User: The target is a ubiquitin-like domain-containing protein from Sclerotiniaceae: MRSSSRGPETPTPASRESKPEPGTGNDIGANSDKPKTIPIKVVDQQGTEITFKIKRNKPLQKIIDAYCSHKEIRDQKMVRFTFDGDRVQTNDTADSLEMDEEGRIDVFFEQQGGGLDN

The starting binder is a nanobody: DVQLQESGGGSVQAGGSLTLSCTASGLDVQFSILGWYRQAPGKERELIATITFLRSTNYKDSVQGRFIITRDNTGDNTKSTVTLQMNRLKPEDTAVYYCNTYDIADKKHTWGQGTRVTVSS

This is the structural model for those sequences.
Amino acid sequence: MRSSSRGPETPTPASRESKPEPGTGNDIGANSDKPKTIPIKVVDQQGTEITFKIKRNKPLQKIIDAYCSHKEIRDQKMVRFTFDGDRVQTNDTADSLEMDEEGRIDVFFEQQGGGLDN
Amino acid sequence: DVQLQESGGGSVQAGGSLTLSCTASGLDVQFSILGWYRQAPGKERELIATITFLRSTNYKDSVQGRFIITRDNTGDNTKSTVTLQMNRLKPEDTAVYYCNTYDIADKKHTWGQGTRVTVSS
């Protein structure tokens, strides 16, 4: 198993099967273990839930970006997203956080840099 | 993969109303912002209204209060319908109106073919 991405000197694709037209490359379809889609609830401090469906191997940042766009949160530093109490990191996935059949992300509104001076 | 089909355009007298509809398919509904743009002859295309998955809306000032955008996400996660109800139409609203989707993750726009709206005095 490679210890980094495709890393250095990974064997040329020629030794792999599944050679469709090589144009656009890394066709994951040659791999029969396609990632499952998982429902993930994003729950705010009022208990309002929005459920996103995402492949287990896709960055959860995609959900964070979509949530912020839908809630018109312009500065993501104003919010914190956590799974099991730990902040979701940029490259975290449902798989890397070992979520079960469904996930839950809690969102907290923290600092309001310019808008909510009190 | 995203396909947009607009409908509902036509001709109307000033003060009248029209409703535009756009069926979007092949999109990731939860990661898409839907909207309407328009382009009058000789002018640049301009954004007039957007609506998020949670139905939060934003309007260009010149149509605020006259136009109402709504979004129906019923069905599977790949289809959505967005509607623009245009009231109290003015000749200045004459344009080709385009449905638009914006994929939040990819930061890419997809455009419909456009539907013509003509408002006569």
């Amino acid at each position: 198993m490679r210890s980094s991405s495709r890393g250095p000197e990974t064997p040329t694709p020629a030794s792999r099967e599944s050679k469709p037209e090589p144009g656009t490359g890394n066709d994951i379809g040659a791999n029969s273990d396609k990632p499952k889609t998982i429902p993930i609830k994003v729950v705010d401090q009022q208990g309002t839930e929005i459920t996103f469906k995402i492949k287990r191997n896709k960055p959860l940042q995609k959900i964070i970006d979509a949530y912020c766009s839908h809630k018109e949160i312009r500065d993501q530093k104003m919010v914190r997203f956590t799974f099991d109490g730990d902040r979701v990191q940029t490259n975290d996935t449902a798989d890397s956080l070992e979520m079960d059949e469904e996930g839950r992300i809690d969102v907290f509104f923290e600092q309001q840099g310019g808008g909510l001076d009190n | 993969d995203v396909q947009l089909q607009e409908s509902g355009g036509g001709s109307v007298q000033a003060g009248g109303s029209l409703t535009l509809s756009c069926t979007a398919s092949g999109l990731d509904v939860q990661f898409s912002i839907l909207g309407w743009y328009r382009q009058a002859p000789g002018k640049e295309r301009e954004l007039i209204a957007t609506i998020t998955f949670l139905r939060s809306t934003n309007y260009k000032d010149s149509v605020q209060g006259r136009f109402i955008i709504t979004r129906d996400n019923t069905g599977d996660n790949t289809k959505s319908t967005v509607t623009l109800q245009m009231n109290r139409l003015k000749p200045e609203d004459t344009a080709v109106y385009y449905c638009n989707t914006y994929d939040i993750a990819d930061k890419k726009h997809t455009w419909g073919q456009g539907t013509r709206v003509t408002v006569s005095s």

Where do they meet?

Advisor: The site spans a target strand, Ile50 to Lys53, and a helix, Gln61 to Lys71. The binder's CDR1 reaches across both, CDR2 rests against target Ile50 and His70, and CDR3 lies along the helix. Numbering is sequential along each chain, not by an antibody scheme. All structures and outcomes here are computed predictions about the interface, not measurements.

User: What do Leu54Ile and Ile104Phe do together?

Advisor: Binder Leu54 touches target Ile50 and His70, while binder Ile104 lies against target Asp65, Ala66 and Ser69. The variant comes out behind in the prediction, so the starting design remains the template, the best so far. No reliable pose emerges, and either mutation could be responsible.

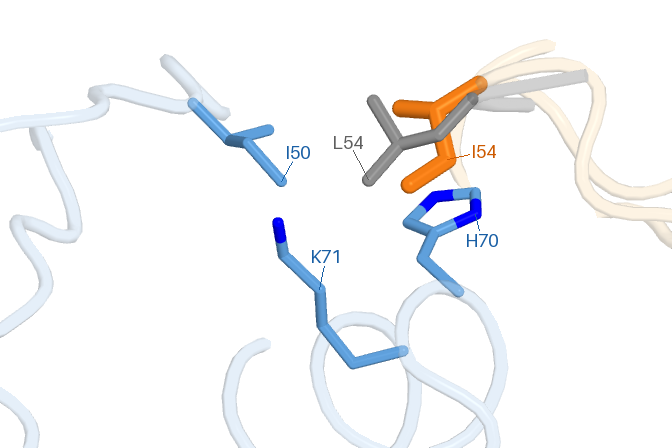
Leu54Ile is shown near target Ile50, His70 and Lys71, with the old side chain gray, the new one orange and target residues blue. Dashes in these pictures mark polar contacts in a single prediction; the discussion ignores those that don't recur across predictions.

User: What about Phe31Ile?

Advisor: Binder Phe31 nestles among target Phe52, Lys62, Ile63 and Ala66. Predicted binding is essentially unchanged, and the template stays. The binder sits differently, with Ile31 touching target Asp65 and its backbone hydrogen-bonding to target Ser69, so the tie does not show that isoleucine can do the ring's job.

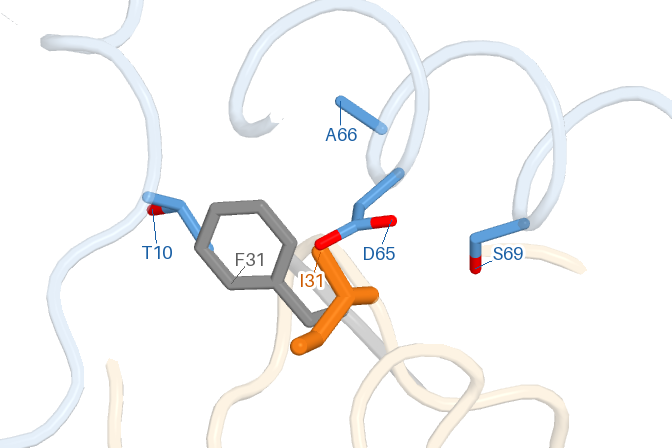
Phe31Ile is shown near target Asp65, Ala66 and Ser69, with the old binder laid onto the new pose.

User: And Thr52Asn?

Advisor: Binder Thr52 rests against target His70. The modelled interaction gets much stronger, and this becomes the template. Asn52 keeps that contact and adds a hydrogen bond to the histidine's backbone, probably because its amide reaches farther than threonine's hydroxyl.

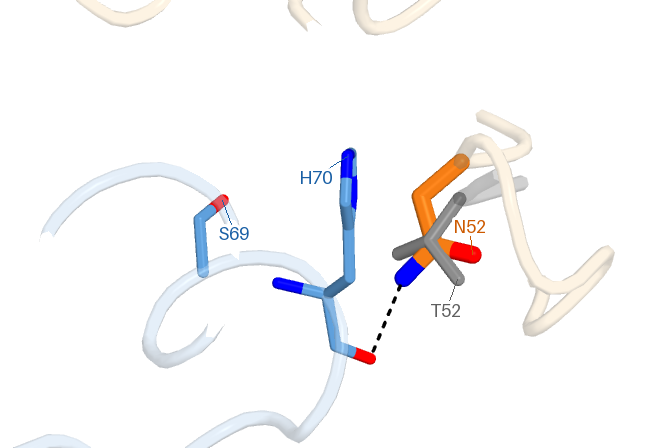
Thr52Asn is shown beside target Ser69 and His70.

User: How does Phe31Ser with Phe53Trp fare?

Advisor: Binder Phe31 sits between the target's strand and helix, and binder Phe53 leans on target His70. Predicted binding is greatly reduced, and the pose is uncertain. Serine may leave a hydrophobic gap, or tryptophan may crowd the histidine.

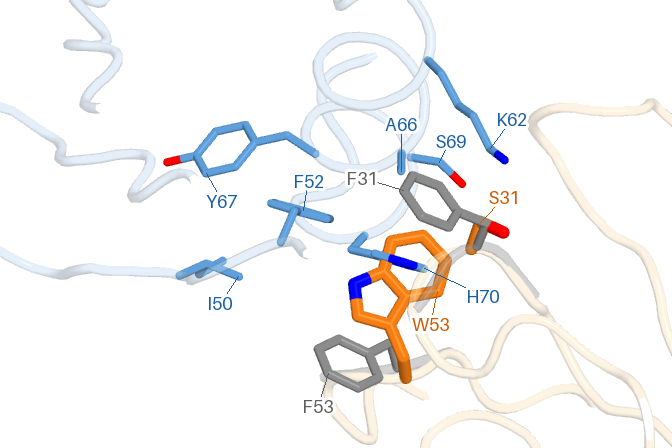
Phe31Ser and Phe53Trp are laid onto the earlier pose, near target Phe52, Ala66 and His70.

User: What happens with Ile104Tyr?

Advisor: Binder Ile104 covers target Asp65, Ala66 and Ser69. The mutation is expected to hurt badly. The binder cannot be placed reliably, perhaps because a long, rigid ring fits poorly against this stretch of helix.

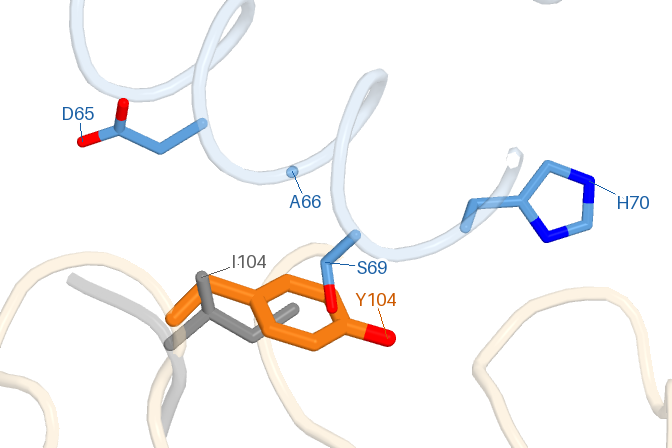
Ile104Tyr is shown with target Asp65, Ala66 and Ser69.

User: And Asn52Ser?

Advisor: Binder Asn52 touches target His70 and bonds to its backbone. This variant comes out far behind in the prediction. Ser52 only grazes the histidine, and binder Leu54 loses its contact with target Lys71. Serine is probably too short to make the bond.

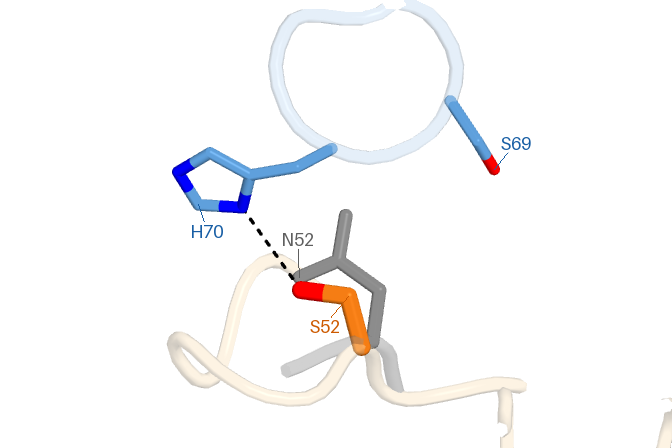
Asn52Ser is shown beside target Ser69 and His70.

User: What does Ala105Leu do?

Advisor: Binder Ala105 touches target Lys62. Predicted binding is about the same, so the template keeps alanine. Leucine meets the same lysine, but binder Gln30 loses its bond to target Thr51, and binder Phe31 loses target Phe52 and Lys62. Those losses may cancel any benefit from the extra bulk.

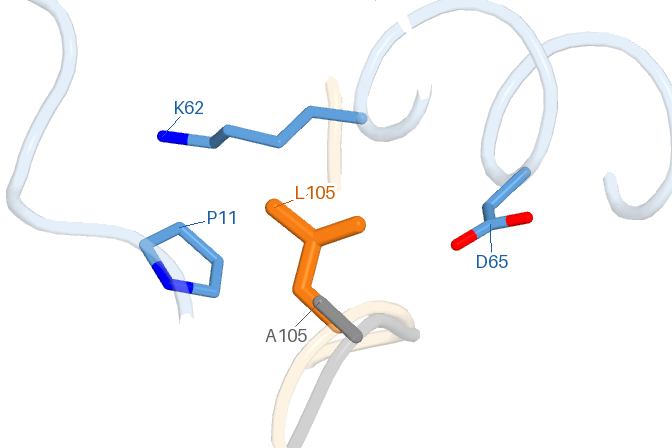
Ala105Leu is shown near target Lys62 and Asp65, with the old binder laid onto the new pose.

User: How about Ile33Leu?

Advisor: Binder Ile33 only brushes target Ser69. Predicted binding is improved, and Leu33 joins the template. It has no consistent target contact, so the contacts do not explain the gain.

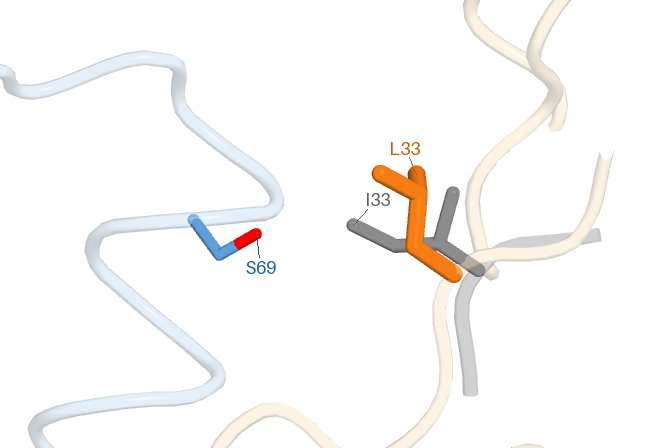
Ile33Leu is shown near target Ser69.

User: What about Asp28Leu with Phe53Ala?

Advisor: Binder Asp28, initially salt-bridged to target Lys62, now just skims target Lys53, while binder Phe53 rests on target His70. The pair is predicted to diminish binding sharply, with no dependable pose. Losing a negative charge near the lysines or a ring against the histidine could each matter.

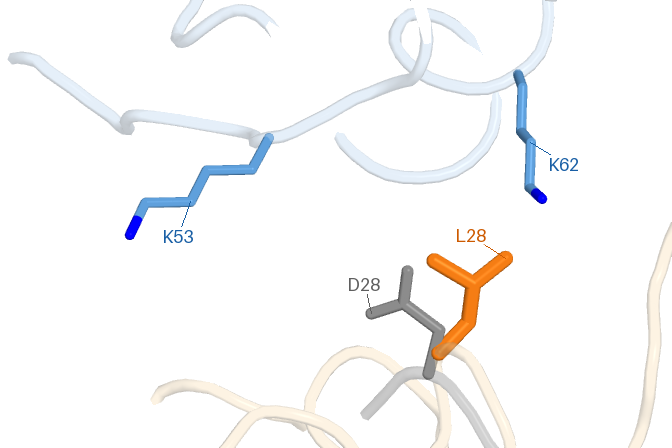
Asp28Leu is laid onto the earlier pose, near target Lys53 and Lys62.

User: And Phe31Leu?

Advisor: Binder Phe31 still contacts target Phe52, Lys62, Ile63 and Ala66. The modelled interaction gets much weaker, and the pose is unresolved. Leucine is also hydrophobic, which suggests that this pose depends on the ring's size and flat shape.

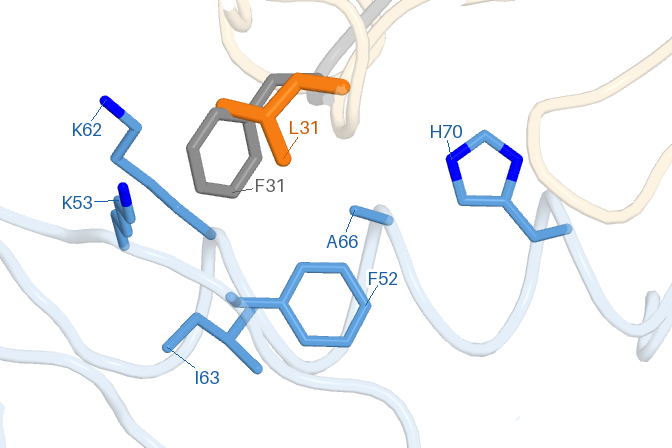
Phe31Leu is shown among target Phe52, Lys62, Ile63 and Ala66.

User: What do Arg55Asp and Ala105Trp do?

Advisor: Binder Arg55 has no lasting target contact, and binder Ala105 meets only target Lys62. The variant comes out ahead in the prediction, and both mutations enter the template. Trp105 spreads over target Pro59, Gln61, Lys62 and Asp65, while binder Asp55 stays unengaged. The broad ring is a plausible cause, but the charge reversal may also contribute.

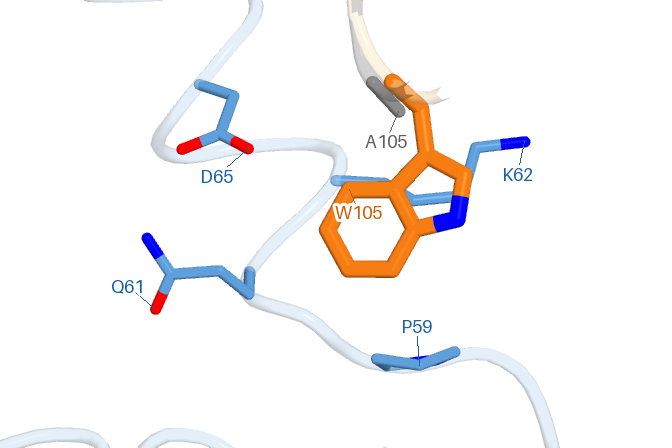
Ala105Trp is shown with target Pro59, Gln61, Lys62 and Asp65.

User: How about Gln30Met with Trp105Arg?

Advisor: Binder Gln30 lies against target Phe52 and Lys53, hydrogen-bonds to that lysine's backbone, and bonds through its own backbone to target His70. Binder Trp105 covers the start of the target helix. Predicted binding is greatly reduced, and no clear pose forms. Methionine lacks the amide, and arginine puts positive charge near target Lys62; either could be costly.

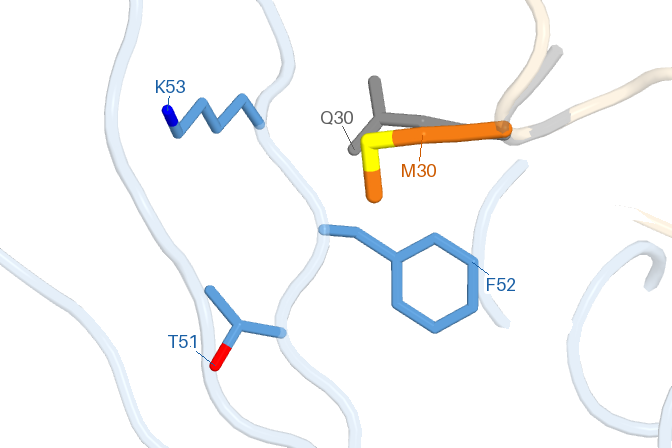
Gln30Met is laid onto the earlier pose, near target Thr51, Phe52 and Lys53.

User: And Gln30Arg alone?

Advisor: Binder Gln30 holds the target strand at Phe52 and Lys53. Arginine is expected to hurt severely, and the binder's placement becomes uncertain. A longer, positive side chain probably suits neither the backbone bond nor the neighbouring lysine.

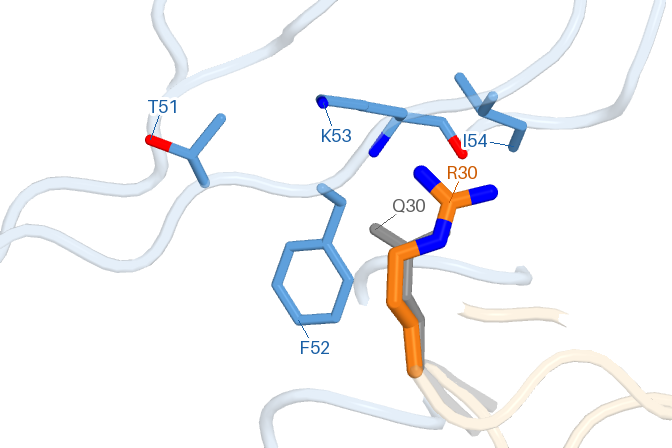
Gln30Arg is laid onto the earlier pose, near target Thr51, Phe52 and Lys53.

User: What about Gln30Gly with Asn52Thr?

Advisor: These binder amides bond to the backbone of target Lys53 and His70, respectively. The variant falls far behind in the prediction, without a trustworthy pose. Threonine is already the less favored residue at 52, so glycine's share of the loss is unclear.

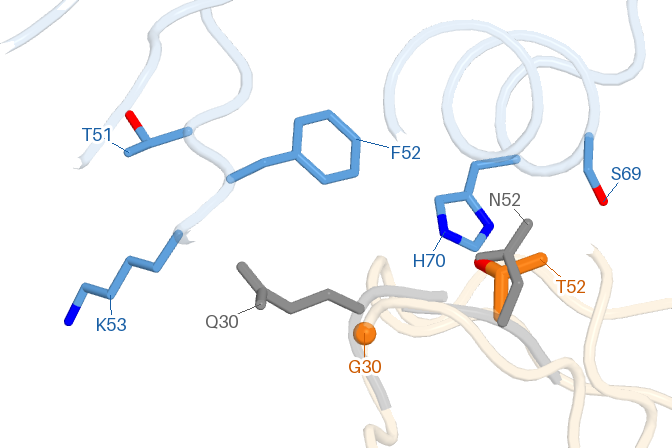
Gln30Gly and Asn52Thr are laid onto the earlier pose, near target Phe52, Lys53 and His70.

User: What does Ile104Trp do?

Advisor: Binder Ile104 sits on target Asp65, Ala66 and Ser69. The modelled interaction gets weaker. Tryptophan keeps only the serine contact, suggesting that, like tyrosine, it is too bulky to settle here.

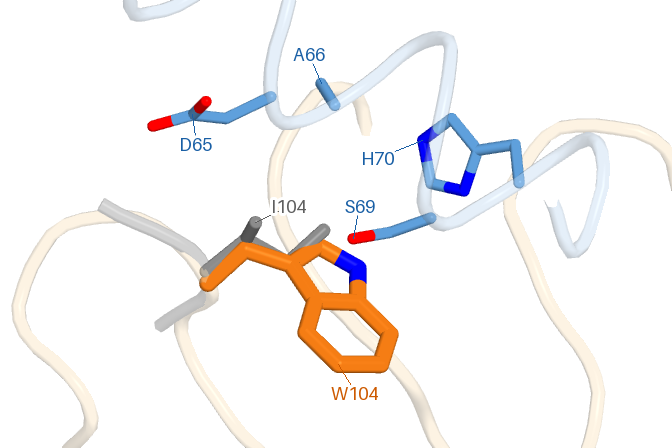
Ile104Trp is shown with target Asp65, Ala66 and Ser69.

User: And Asn52Arg with Ile104Thr?

Advisor: Binder Asn52 bonds to target His70, and binder Ile104 rests on the helix nearby. Together the mutations are predicted to diminish binding greatly. Arg52 touches the histidine without the hydrogen bond, and Thr104 disengages. The pose shifts, giving binder Asp28 and Asp76 salt bridges to target Lys62 and Lys53, respectively, but breaking binder Asn58's hydrogen bond to target Glu72. The new charge pairs apparently cannot offset the losses.

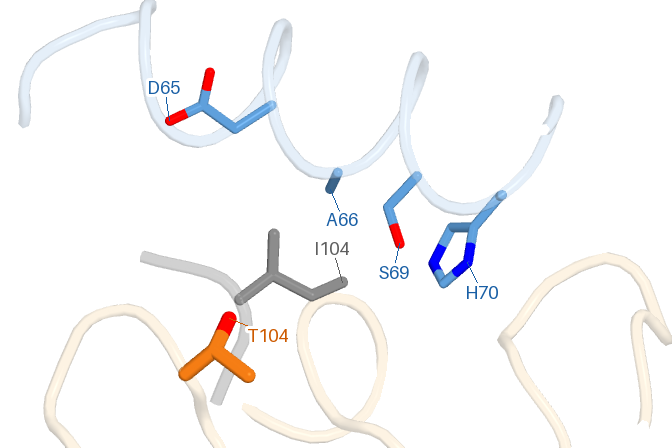
Ile104Thr is shown near target Asp65, Ala66 and Ser69.

User: How does Phe31Tyr with Ile104Val fare?

Advisor: Binder Phe31 bridges the target's strand and helix, and binder Ile104 touches target Asp65, Ala66 and Ser69. Predicted binding is reduced. Tyr31 keeps the ring's contacts and adds a hydrogen bond to the backbone of target Lys53, but Val104 misses target Ala66. The pose shifts, and binder Gln30 no longer rests against that lysine. Lost packing may outweigh the new bond, though neither mutation can be singled out.

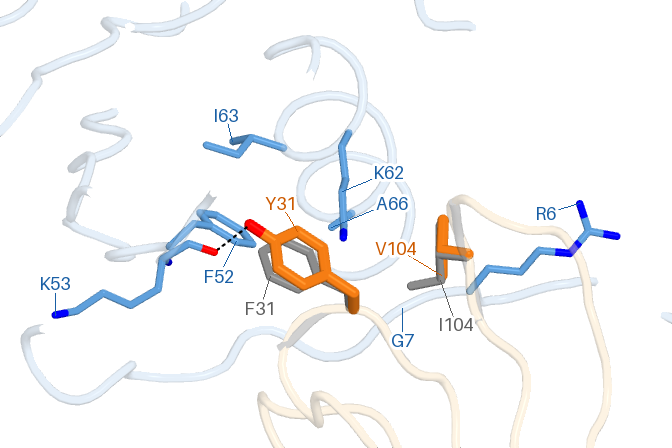
Phe31Tyr and Ile104Val are shown with target Phe52, Lys53 and Ala66, the old binder laid onto the new pose.

User: Which design is best overall?

Advisor: The template carrying Ile33Leu, Thr52Asn, Arg55Asp and Ala105Trp comes out far ahead of the start in the prediction, with a confidently modelled interface: DVQLQESGGGSVQAGGSLTLSCTASGLDVQFSLLGWYRQAPGKERELIATINFLDSTNYKDSVQGRFIITRDNTGDNTKSTVTLQMNRLKPEDTAVYYCNTYDIWDKKHTWGQGTRVTVSS

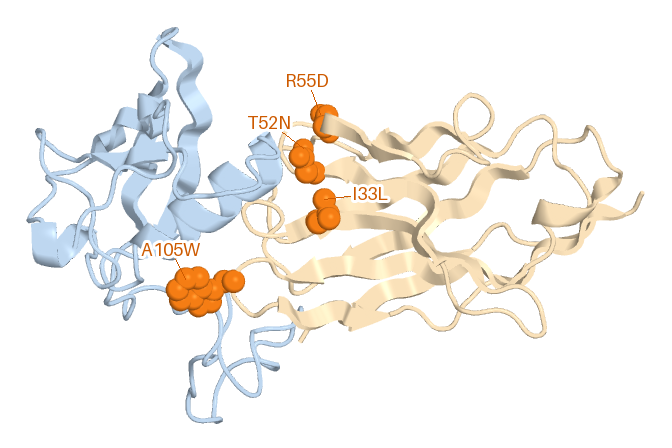
The whole final complex shows the target in pale blue and the binder in pale orange, with side chains that differ from the start as orange spheres.

User: What does this target want from a binder?

Advisor: The predictions favor amides that reach the target's backbone: binder Gln30 at target Lys53, and binder Asn52 at target His70. They also favor hydrophobic side chains matched to each spot, with binder Phe31 between strand and helix, compact Ile104 against the helix, and broad Trp105 at its start, although Trp105 is supported only together with Asp55. Binder Phe53 and Leu54 lie against target His70, and binder Ser56 and Asn58 hydrogen-bond to target Glu72. Binder Leu33 is expected to help without a steady contact.

In the binder, the predictions argue against arginine at 30, leucine at 31, short hydroxyl side chains at 52 and aromatic rings at 104. They also warn against gaining a hydrogen bond or salt bridge at the cost of existing packing.